# Side-chain swaps in a minibinder against a small secreted protein

The target is a small secreted protein from Aspergillaceae, possibly a single domain of it.

Target sequence: MRLSTLLTQVPLACASQLDPTLGSTLNVTVLGARHNRSTLECWALQPGFETSTQPGTSGSSVLDLGAVQGNASFTAIPAEFDGGRHNAPALQWVVFLSGLAHITLPNSTAEAWIEGGKNGAILALDTADVSALGHYTVYPSKERTVALEVPLGKDGVPGHRVLHGGACQGDELLD

Starting binder sequence: ASEADDEEDEYTIKAIKEAMREMQRSGDHTPEERAEMYRLFELLEALRKKLKKRKRKRKKKAA

Co-folded model of the target and the binder:
Amino acid sequence: MRLSTLLTQVPLACASQLDPTLGSTLNVTVLGARHNRSTLECWALQPGFETSTQPGTSGSSVLDLGAVQGNASFTAIPAEFDGGRHNAPALQWVVFLSGLAHITLPNSTAEAWIEGGKNGAILALDTADVSALGHYTVYPSKERTVALEVPLGKDGVPGHRVLHGGACQGDELLD
Amino acid sequence: ASEADDEEDEYTIKAIKEAMREMQRSGDHTPEERAEMYRLFELLEALRKKLKKRKRKRKKKAA
Repeated sequence: MRLSTLLTQVPLACASQLDPTLGSTLNVTVLGARHNRSTLECWALQPGFETSTQPGTSGSSVLDLGAVQGNASFTAIPAEFDGGRHNAPALQWVVFLSGLAHITLPNSTAEAWIEGGKNGAILALDTADVSALGHYTVYPSKERTVALEVPLGKDGVPGHRVLHGGACQGDELLD
Repeated sequence: ASEADDEEDEYTIKAIKEAMREMQRSGDHTPEERAEMYRLFELLEALRKKLKKRKRKRKKKAA
């Protein structure tokens, strides 16, 4: 029996090794609220990545984001757009597919720079009932910024560990 | 030559992304640092567009 054949067969039982450079958690920037003010935090989602058994992605890394409900939106934001001060309209995922979102807070120096693409997903949880002033977003890209917005379902805020205050930083994000 | 230009631009794109990532690590930015982040992202977008346009022209010429 060839040793190389056994090694290629056994890794399916240890499929978490298909991409050893992927970290164990997905880390997301979260627009939250505390003391009636919007906040920024970096969350490590829990549970972390697992090995997919779904046809089409079997052996890949997958993380369950939890329940969603209502209507998703696709937003095309003009180049160099100032979104002004607002709250999240619902507890929702906001997934920037392109462009850049620069998020600032009215009573804090914390800020986030969300580049569209693989690290473009954030949670927006600062609805008006928990945050009096909301947040600001500016879209400085010279091209359209595109976002997908997906409201959370009942009990849909994912399990997490708070890594720190402020947005997720470089090493915490996907390469 | 055009493939060598692609490699140079891809290297520059990587360097710009690393500079932006390093600036984000401090968290709190002065107005000057925010302006620099905007400038770096503008450069990044311009290079990505240039690279995409050159690759598209090469595909058309090869066809």

All structures and outcomes here were predicted by computer, not measured in a laboratory.

## 1. Tyrosine 38 to serine

The first candidate changed tyrosine 38 to serine in the binder's second helix. The tyrosine hydrogen-bonded to target His102 and packed against His102, Trp113 and Pro140.

This candidate ranked far lower, so the starting sequence remained the working design. No reliable binding arrangement emerged, probably because serine is too small to span the surface the ring had covered.

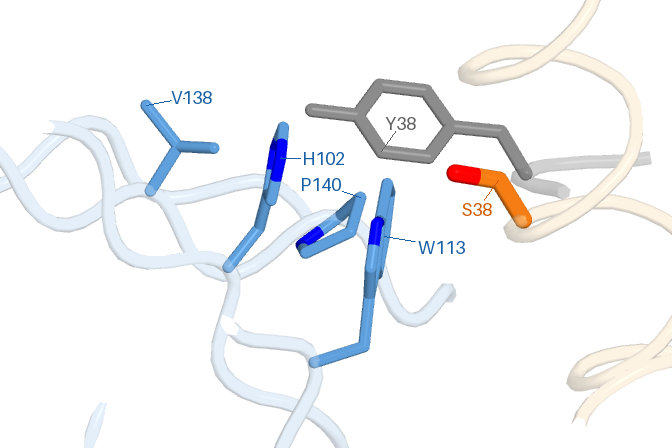
Tyrosine 38 (old side chain, gray) to serine (new, orange), with target His102, Trp113, Val138 and Pro140 in blue. These views use one predicted model apiece and draw its polar contacts as dashes; some don't hold up in repeat predictions, and the text doesn't count them.

## 2. Methionine 37 to tryptophan

Next door, binder Met37 rested against target Trp113 and was swapped for tryptophan.

The result ranked far lower and was discarded. The binder could not be placed with confidence, suggesting that a bulky, rigid ring did not fit where flexible methionine had.

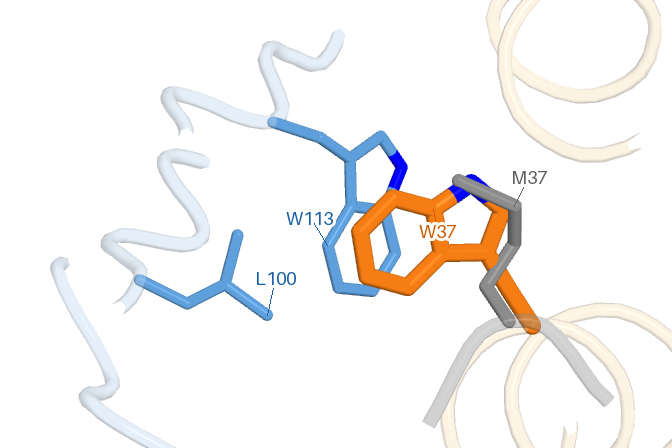
Methionine 37 to tryptophan, beside target Leu100 and Trp113.

## 3. Leucine 44 to asparagine

Leu44, in the binder's second helix, only grazed target Glu115 before its swap to asparagine.

Ranking lower, the candidate was dropped. Asn44 made no stable contact, and binder Glu45 lost its hold on target Ser141 and the Lys142 backbone, where binder Glu42 gained contacts instead. Asparagine suits helices less well than leucine and may have unsettled this stretch.

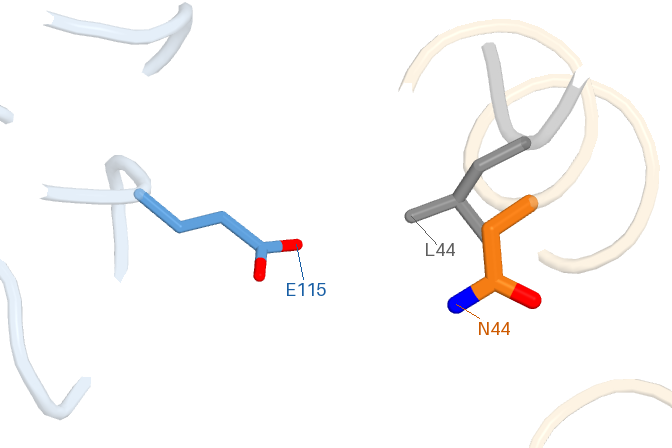
Leucine 44 to asparagine, near target Glu115.

## 4. Glutamate 45 to glycine

This swap took glutamate 45 to glycine in the second helix. The glutamate lay against target Ser141, hydrogen-bonding to it and to the backbone of Lys142.

The candidate ranked far lower and was set aside, with no dependable docking position. Glycine removes the bonding side chain and tends to loosen helices, and either effect could have been responsible.

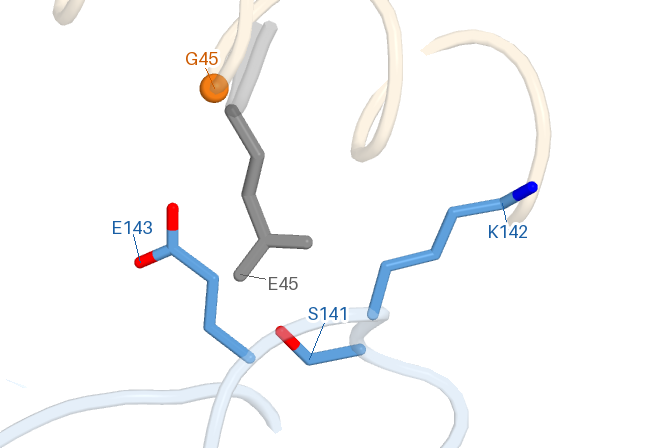
Glutamate 45 to glycine, with target Ser141, Lys142 and Glu143.

## 5. Aspartate 28 to serine

In the loop between the binder's helices, Asp28 touched and hydrogen-bonded to target Thr109. It was changed to serine.

The swap ranked higher and entered the working design. Ser28 had no persistent target contact, so the contacts do not explain the gain. Shedding a negative charge near the target's acidic Glu111 is one possible reason.

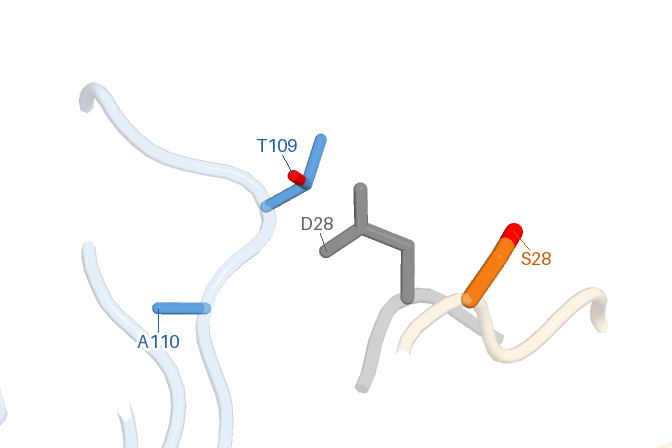
Aspartate 28 to serine, beside target Thr109 and Ala110.

## 6. Methionine 37 to proline

Binder Met37, the second-helix partner of target Trp113, was now replaced with proline.

This version ranked far lower, gave no trustworthy complex and was not kept. Proline lacks the backbone hydrogen needed for helical bonding, so it probably distorted the helix as well as removing methionine's packing.

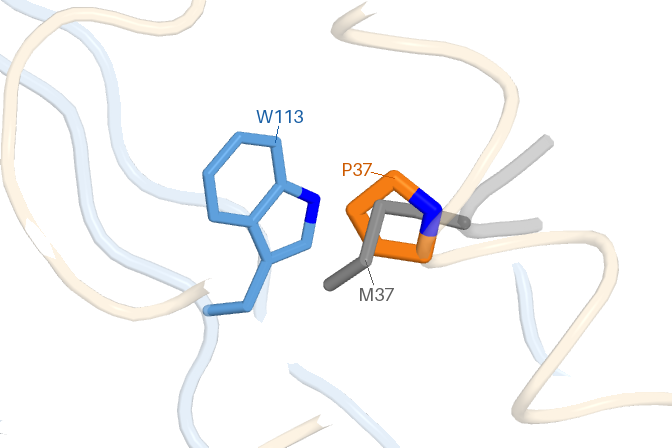
Methionine 37 to proline, next to target Trp113.

## 7. Histidine 29 to methionine

Back in the loop, the swap was histidine 29 to methionine. The histidine sat against target Glu111 and hydrogen-bonded to it.

The candidate ranked higher and became the working design. Met29 packed against target Glu111 and Trp113 and bonded to Glu111 through its own backbone. Binder Gly27 gained a backbone-to-backbone hydrogen bond with that glutamate, while the backbone of binder Arg25 bonded to target Gln169. The loop may have settled more snugly against the target.

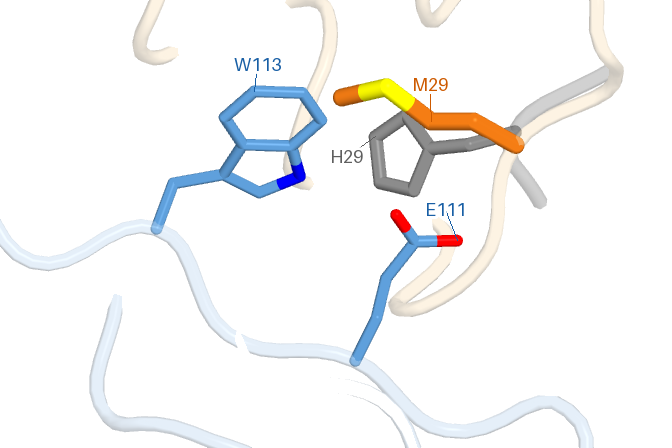
Histidine 29 to methionine, with target Glu111 and Trp113.

## 8. Glutamate 42 to histidine

Glu42, in the binder's second helix, leaned on target Lys142 and was swapped for histidine.

Histidine ranked higher and was carried forward. It kept the lysine contact and added a hydrogen bond to the backbone of target Pro140. That bond plausibly helped, since histidine can donate to a backbone carbonyl and charged glutamate cannot.

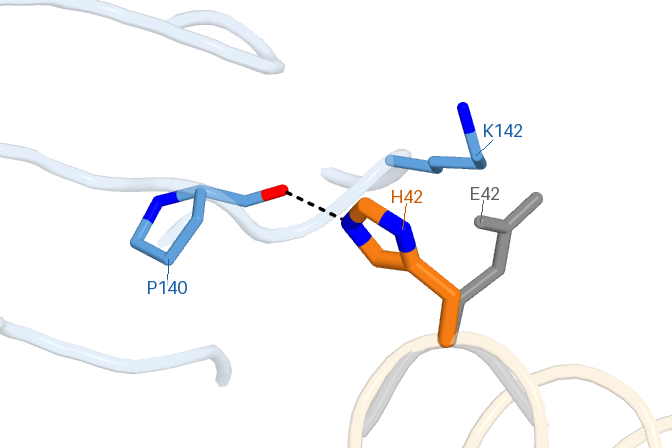
Glutamate 42 to histidine, alongside target Pro140 and Lys142.

## 9. Swaps at positions 24, 28 and 29

This candidate combined glutamine 24 to glutamate in the first helix with serine 28 to aspartate and methionine 29 to leucine in the loop. Gln24 touched target Trp113 and bonded through its backbone to target Gln169. Ser28 by now rested on target Thr109, and Met29 engaged target Glu111 and Trp113.

The ranking was essentially unchanged, and the working design stood. Glu24 packed against target Trp113 and Gln169, Asp28 hydrogen-bonded to Thr109, and Leu29 retained methionine's packing. However, the backbone bonds from binder positions 27 and 29 to Glu111 disappeared. Gains and losses may have cancelled.

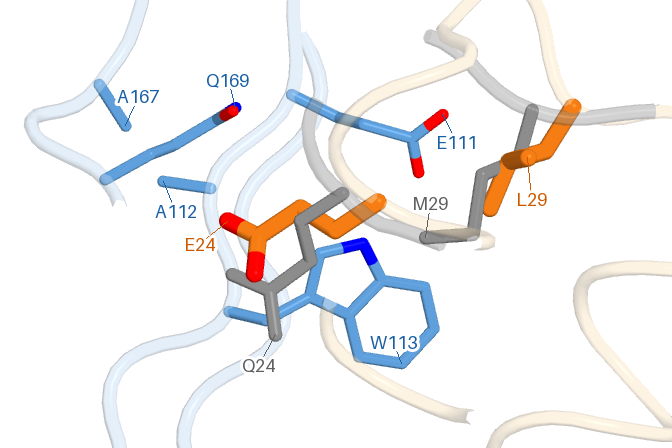
Glutamine 24 to glutamate and methionine 29 to leucine, among target Glu111, Trp113 and Gln169.

## 10. Swaps at positions 25, 29 and 45

Arginine 25 to asparagine, methionine 29 to serine and glutamate 45 to asparagine spanned both helices and the loop. Arg25 brushed target Gln169, and Met29 held target Glu111 and Trp113. Glu45 bonded to target Ser141 and Lys142, though close to the similarly charged Glu143.

Together the swaps ranked far lower and were abandoned, with the binder's placement left uncertain. Losing the Glu45 bonds would fit candidate 4, but no single swap can be blamed.

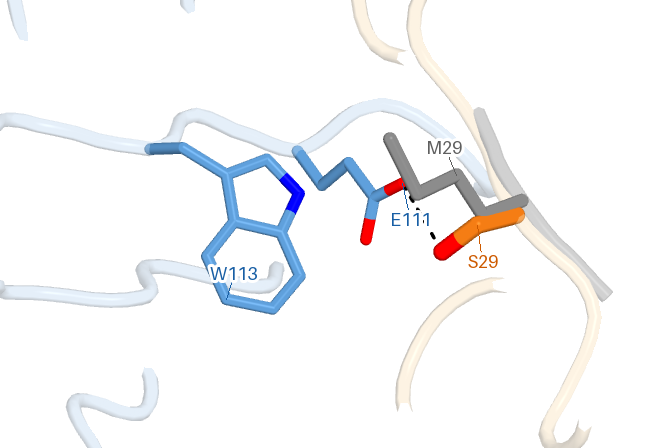
Methionine 29 to serine, near target Glu111 and Trp113.

## 11. Swaps at positions 21, 29 and 34

Here methionine 29 to serine came with arginine 21 to tyrosine in the first helix and arginine 34 to threonine in the second. Met29 contacted target Glu111 and Trp113, while Arg21 skimmed target Gly170. Arg34 lay against target His102 and Trp113 and formed a salt bridge with Glu111.

The combination ranked higher, and all three swaps joined the working design. Tyr21 packed against Gly170, and Ser29 kept the backbone bond to Glu111 while adding one from its side chain. Thr34 scarcely reached His102 and Trp113, the salt bridge vanished, and binder Gln24 lost its bond to target Gln169. The new packing and hydroxyl bond may have outweighed these losses, though the credit cannot be divided.

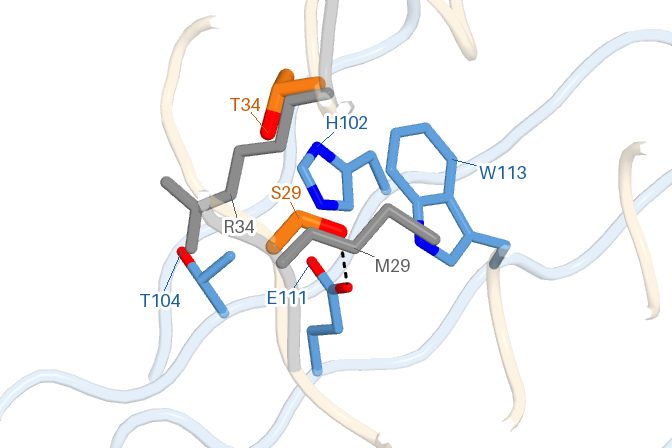
Arginine 34 to threonine and methionine 29 to serine, with target His102, Thr104, Glu111 and Trp113.

## 12. Glutamine 24 to leucine

Binder Gln24, which met target Trp113 from the first helix, was changed to leucine.

Leucine ranked lower, so glutamine stayed. Leu24 still touched Trp113, as did binder Thr34, and the leucine's backbone bonded to target Gln169. Yet binder Tyr21 left target Gly170, and binder Gly27 lost its bond to target Glu111. The branched side chain may have nudged the helix and loop out of position.

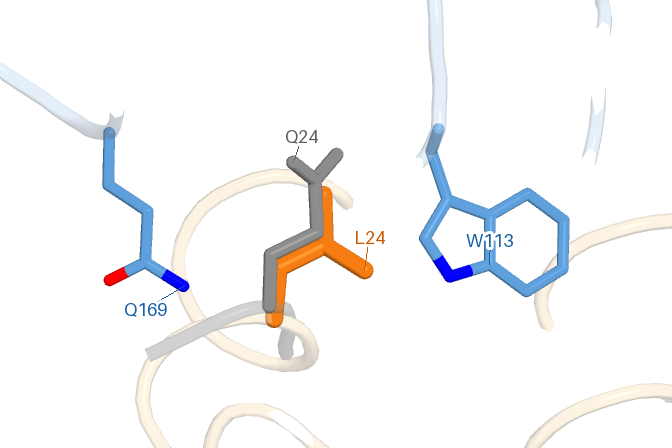
Glutamine 24 to leucine, beside target Trp113 and Gln169.

## 13. Lysine 49 to alanine

Lys49, farther along the binder's second helix, made only glancing contact with target Glu143 before becoming alanine.

The candidate ranked about level with the working design and was not adopted. Ala49 had no lasting target contact, which suggests that the lysine had added little despite the opposite charge nearby.

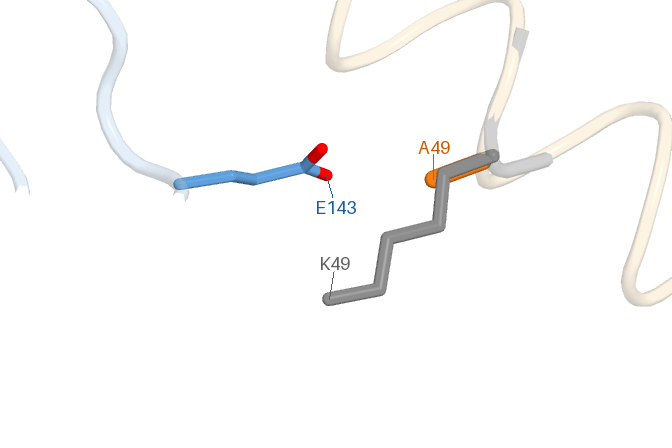
Lysine 49 to alanine, near target Glu143.

## 14. Swaps at positions 24, 28 and 37

The swaps were glutamine 24 to arginine, serine 28 to tyrosine and methionine 37 to phenylalanine. Gln24 and Met37 met target Trp113 from different helices, and Ser28 in the loop touched target Thr109.

This set ranked far lower and was rejected. Each new residue kept its predecessor's partner, and the Arg24 backbone bonded to target Gln169. But binder Gly27 lost its bond to target Glu111, and binder Phe41 came away from target Gly99. The combined bulk may have disturbed the fit, although no swap was tested alone.

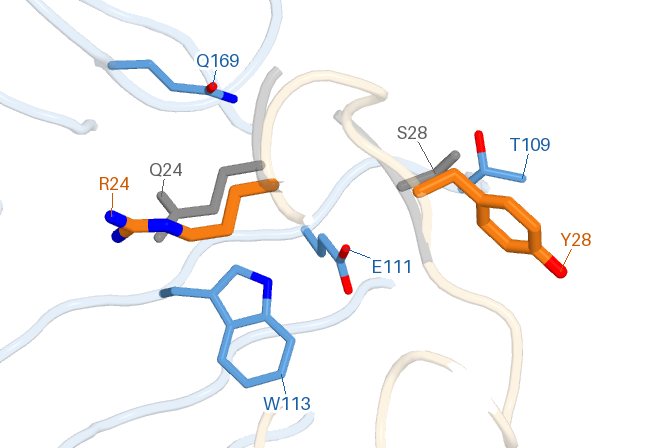
Glutamine 24 to arginine and serine 28 to tyrosine, with target Thr109, Glu111, Trp113 and Gln169.

## 15. Tyrosine 21 to asparagine

In the first helix, binder Tyr21 lay against target Gly170 and was swapped for asparagine.

The ranking hardly moved, and tyrosine was retained. Asn21 found no regular partner, while binder Gln24 regained its backbone bond to target Gln169. Either that bond compensated, or the ring had contributed little to candidate 11.

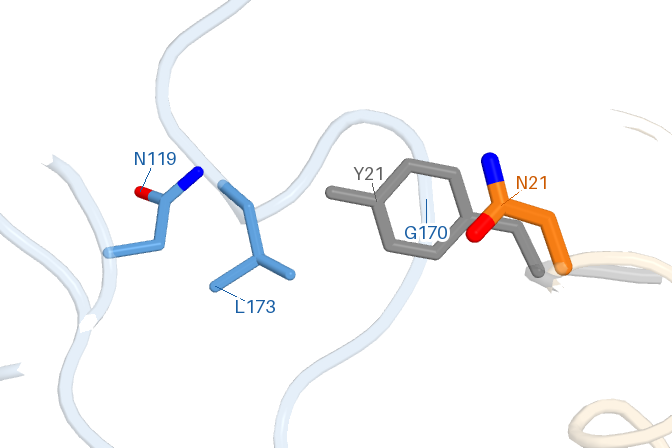
Tyrosine 21 to asparagine, with target Asn119, Gly170 and Leu173.

## 16. Tyrosine 38 to leucine

Leucine replaced binder Tyr38, which hydrogen-bonded to target His102 and covered His102, Trp113 and Pro140 from the second helix.

The swap ranked lower and was left behind. Leu38 still reached Trp113 and Pro140 but lost His102, and binder Phe41 lost target Gly99. New contacts from binder Arg25 to target Gln169 and binder Thr34 to Trp113 did not make up the difference. Leucine apparently supplied some packing that serine could not, but lacked tyrosine's reach and hydroxyl.

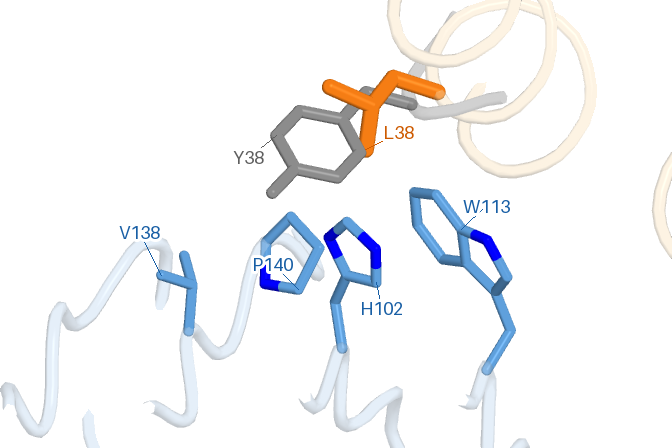
Tyrosine 38 to leucine, among target His102, Trp113, Val138 and Pro140.

## 17. Arginine 25 to proline

Arg25, late in the binder's first helix, lightly touched target Gln169 and was changed to proline.

With proline the candidate ranked lower, leaving the working design in place. Pro25 kept the faint contact, while binder Tyr21 and Tyr38 gained packing against target Gln169 and Val138, respectively. These contacts do not account for the drop, which may reflect strain in the helix.

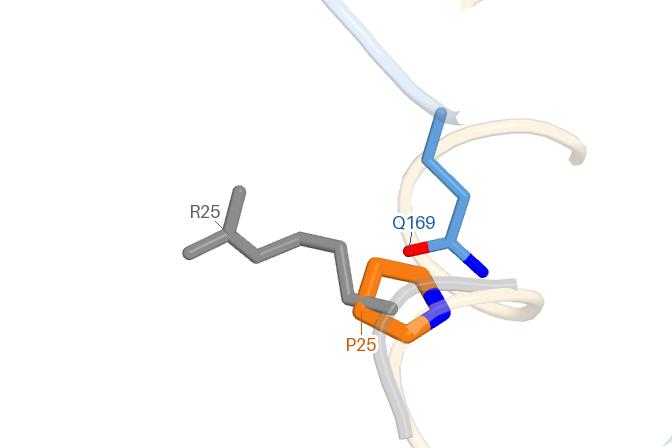
Arginine 25 to proline, next to target Gln169.

## What this target wants from a binder

Candidate 11 was the best overall, ranking far higher than the start with a confidently predicted interface. Its net changes were arginine 21 to tyrosine, aspartate 28 to serine, histidine 29 to serine, arginine 34 to threonine and glutamate 42 to histidine.

Final binder sequence: ASEADDEEDEYTIKAIKEAMYEMQRSGSSTPEETAEMYRLFHLLEALRKKLKKRKRKRKKKAA

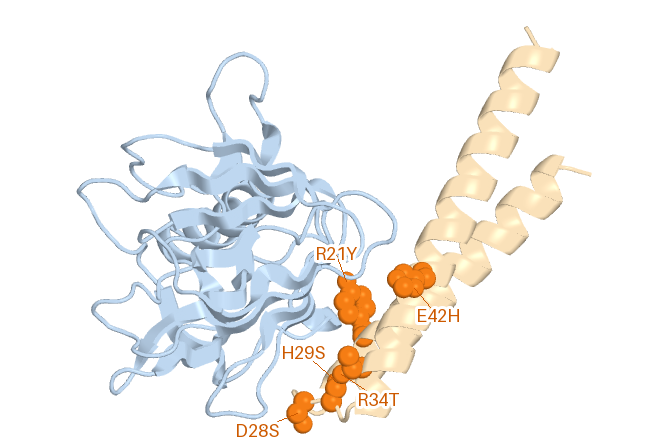
The final complex, with the target pale blue, the binder pale orange and side chains that differ from the start as orange spheres.

In the binder's second helix, the predictions favor flexible methionine at 37 against target Trp113, and tyrosine at 38 for both ring packing and a hydrogen bond to target His102. Along the target's Pro140 to Lys142 loop, they favor a donor such as histidine at 42 and glutamate at 45, with helix-friendly leucine at 44. Binder Phe41 packed around target Leu100, and binder Lys17 and Arg48 formed salt bridges with target Glu115, but these three were never varied.

Around the binder's loop, the predictions favor glutamine at 24, small polar residues at 28 and 29, and backbone bonds from positions 27 and 29 to target Glu111. Positions 21 and 49 appear tolerant. The predictions argue against proline or glycine at the helical sites tested, bulky rings at 37, smaller side chains at 38 and the loss of glutamate at 45.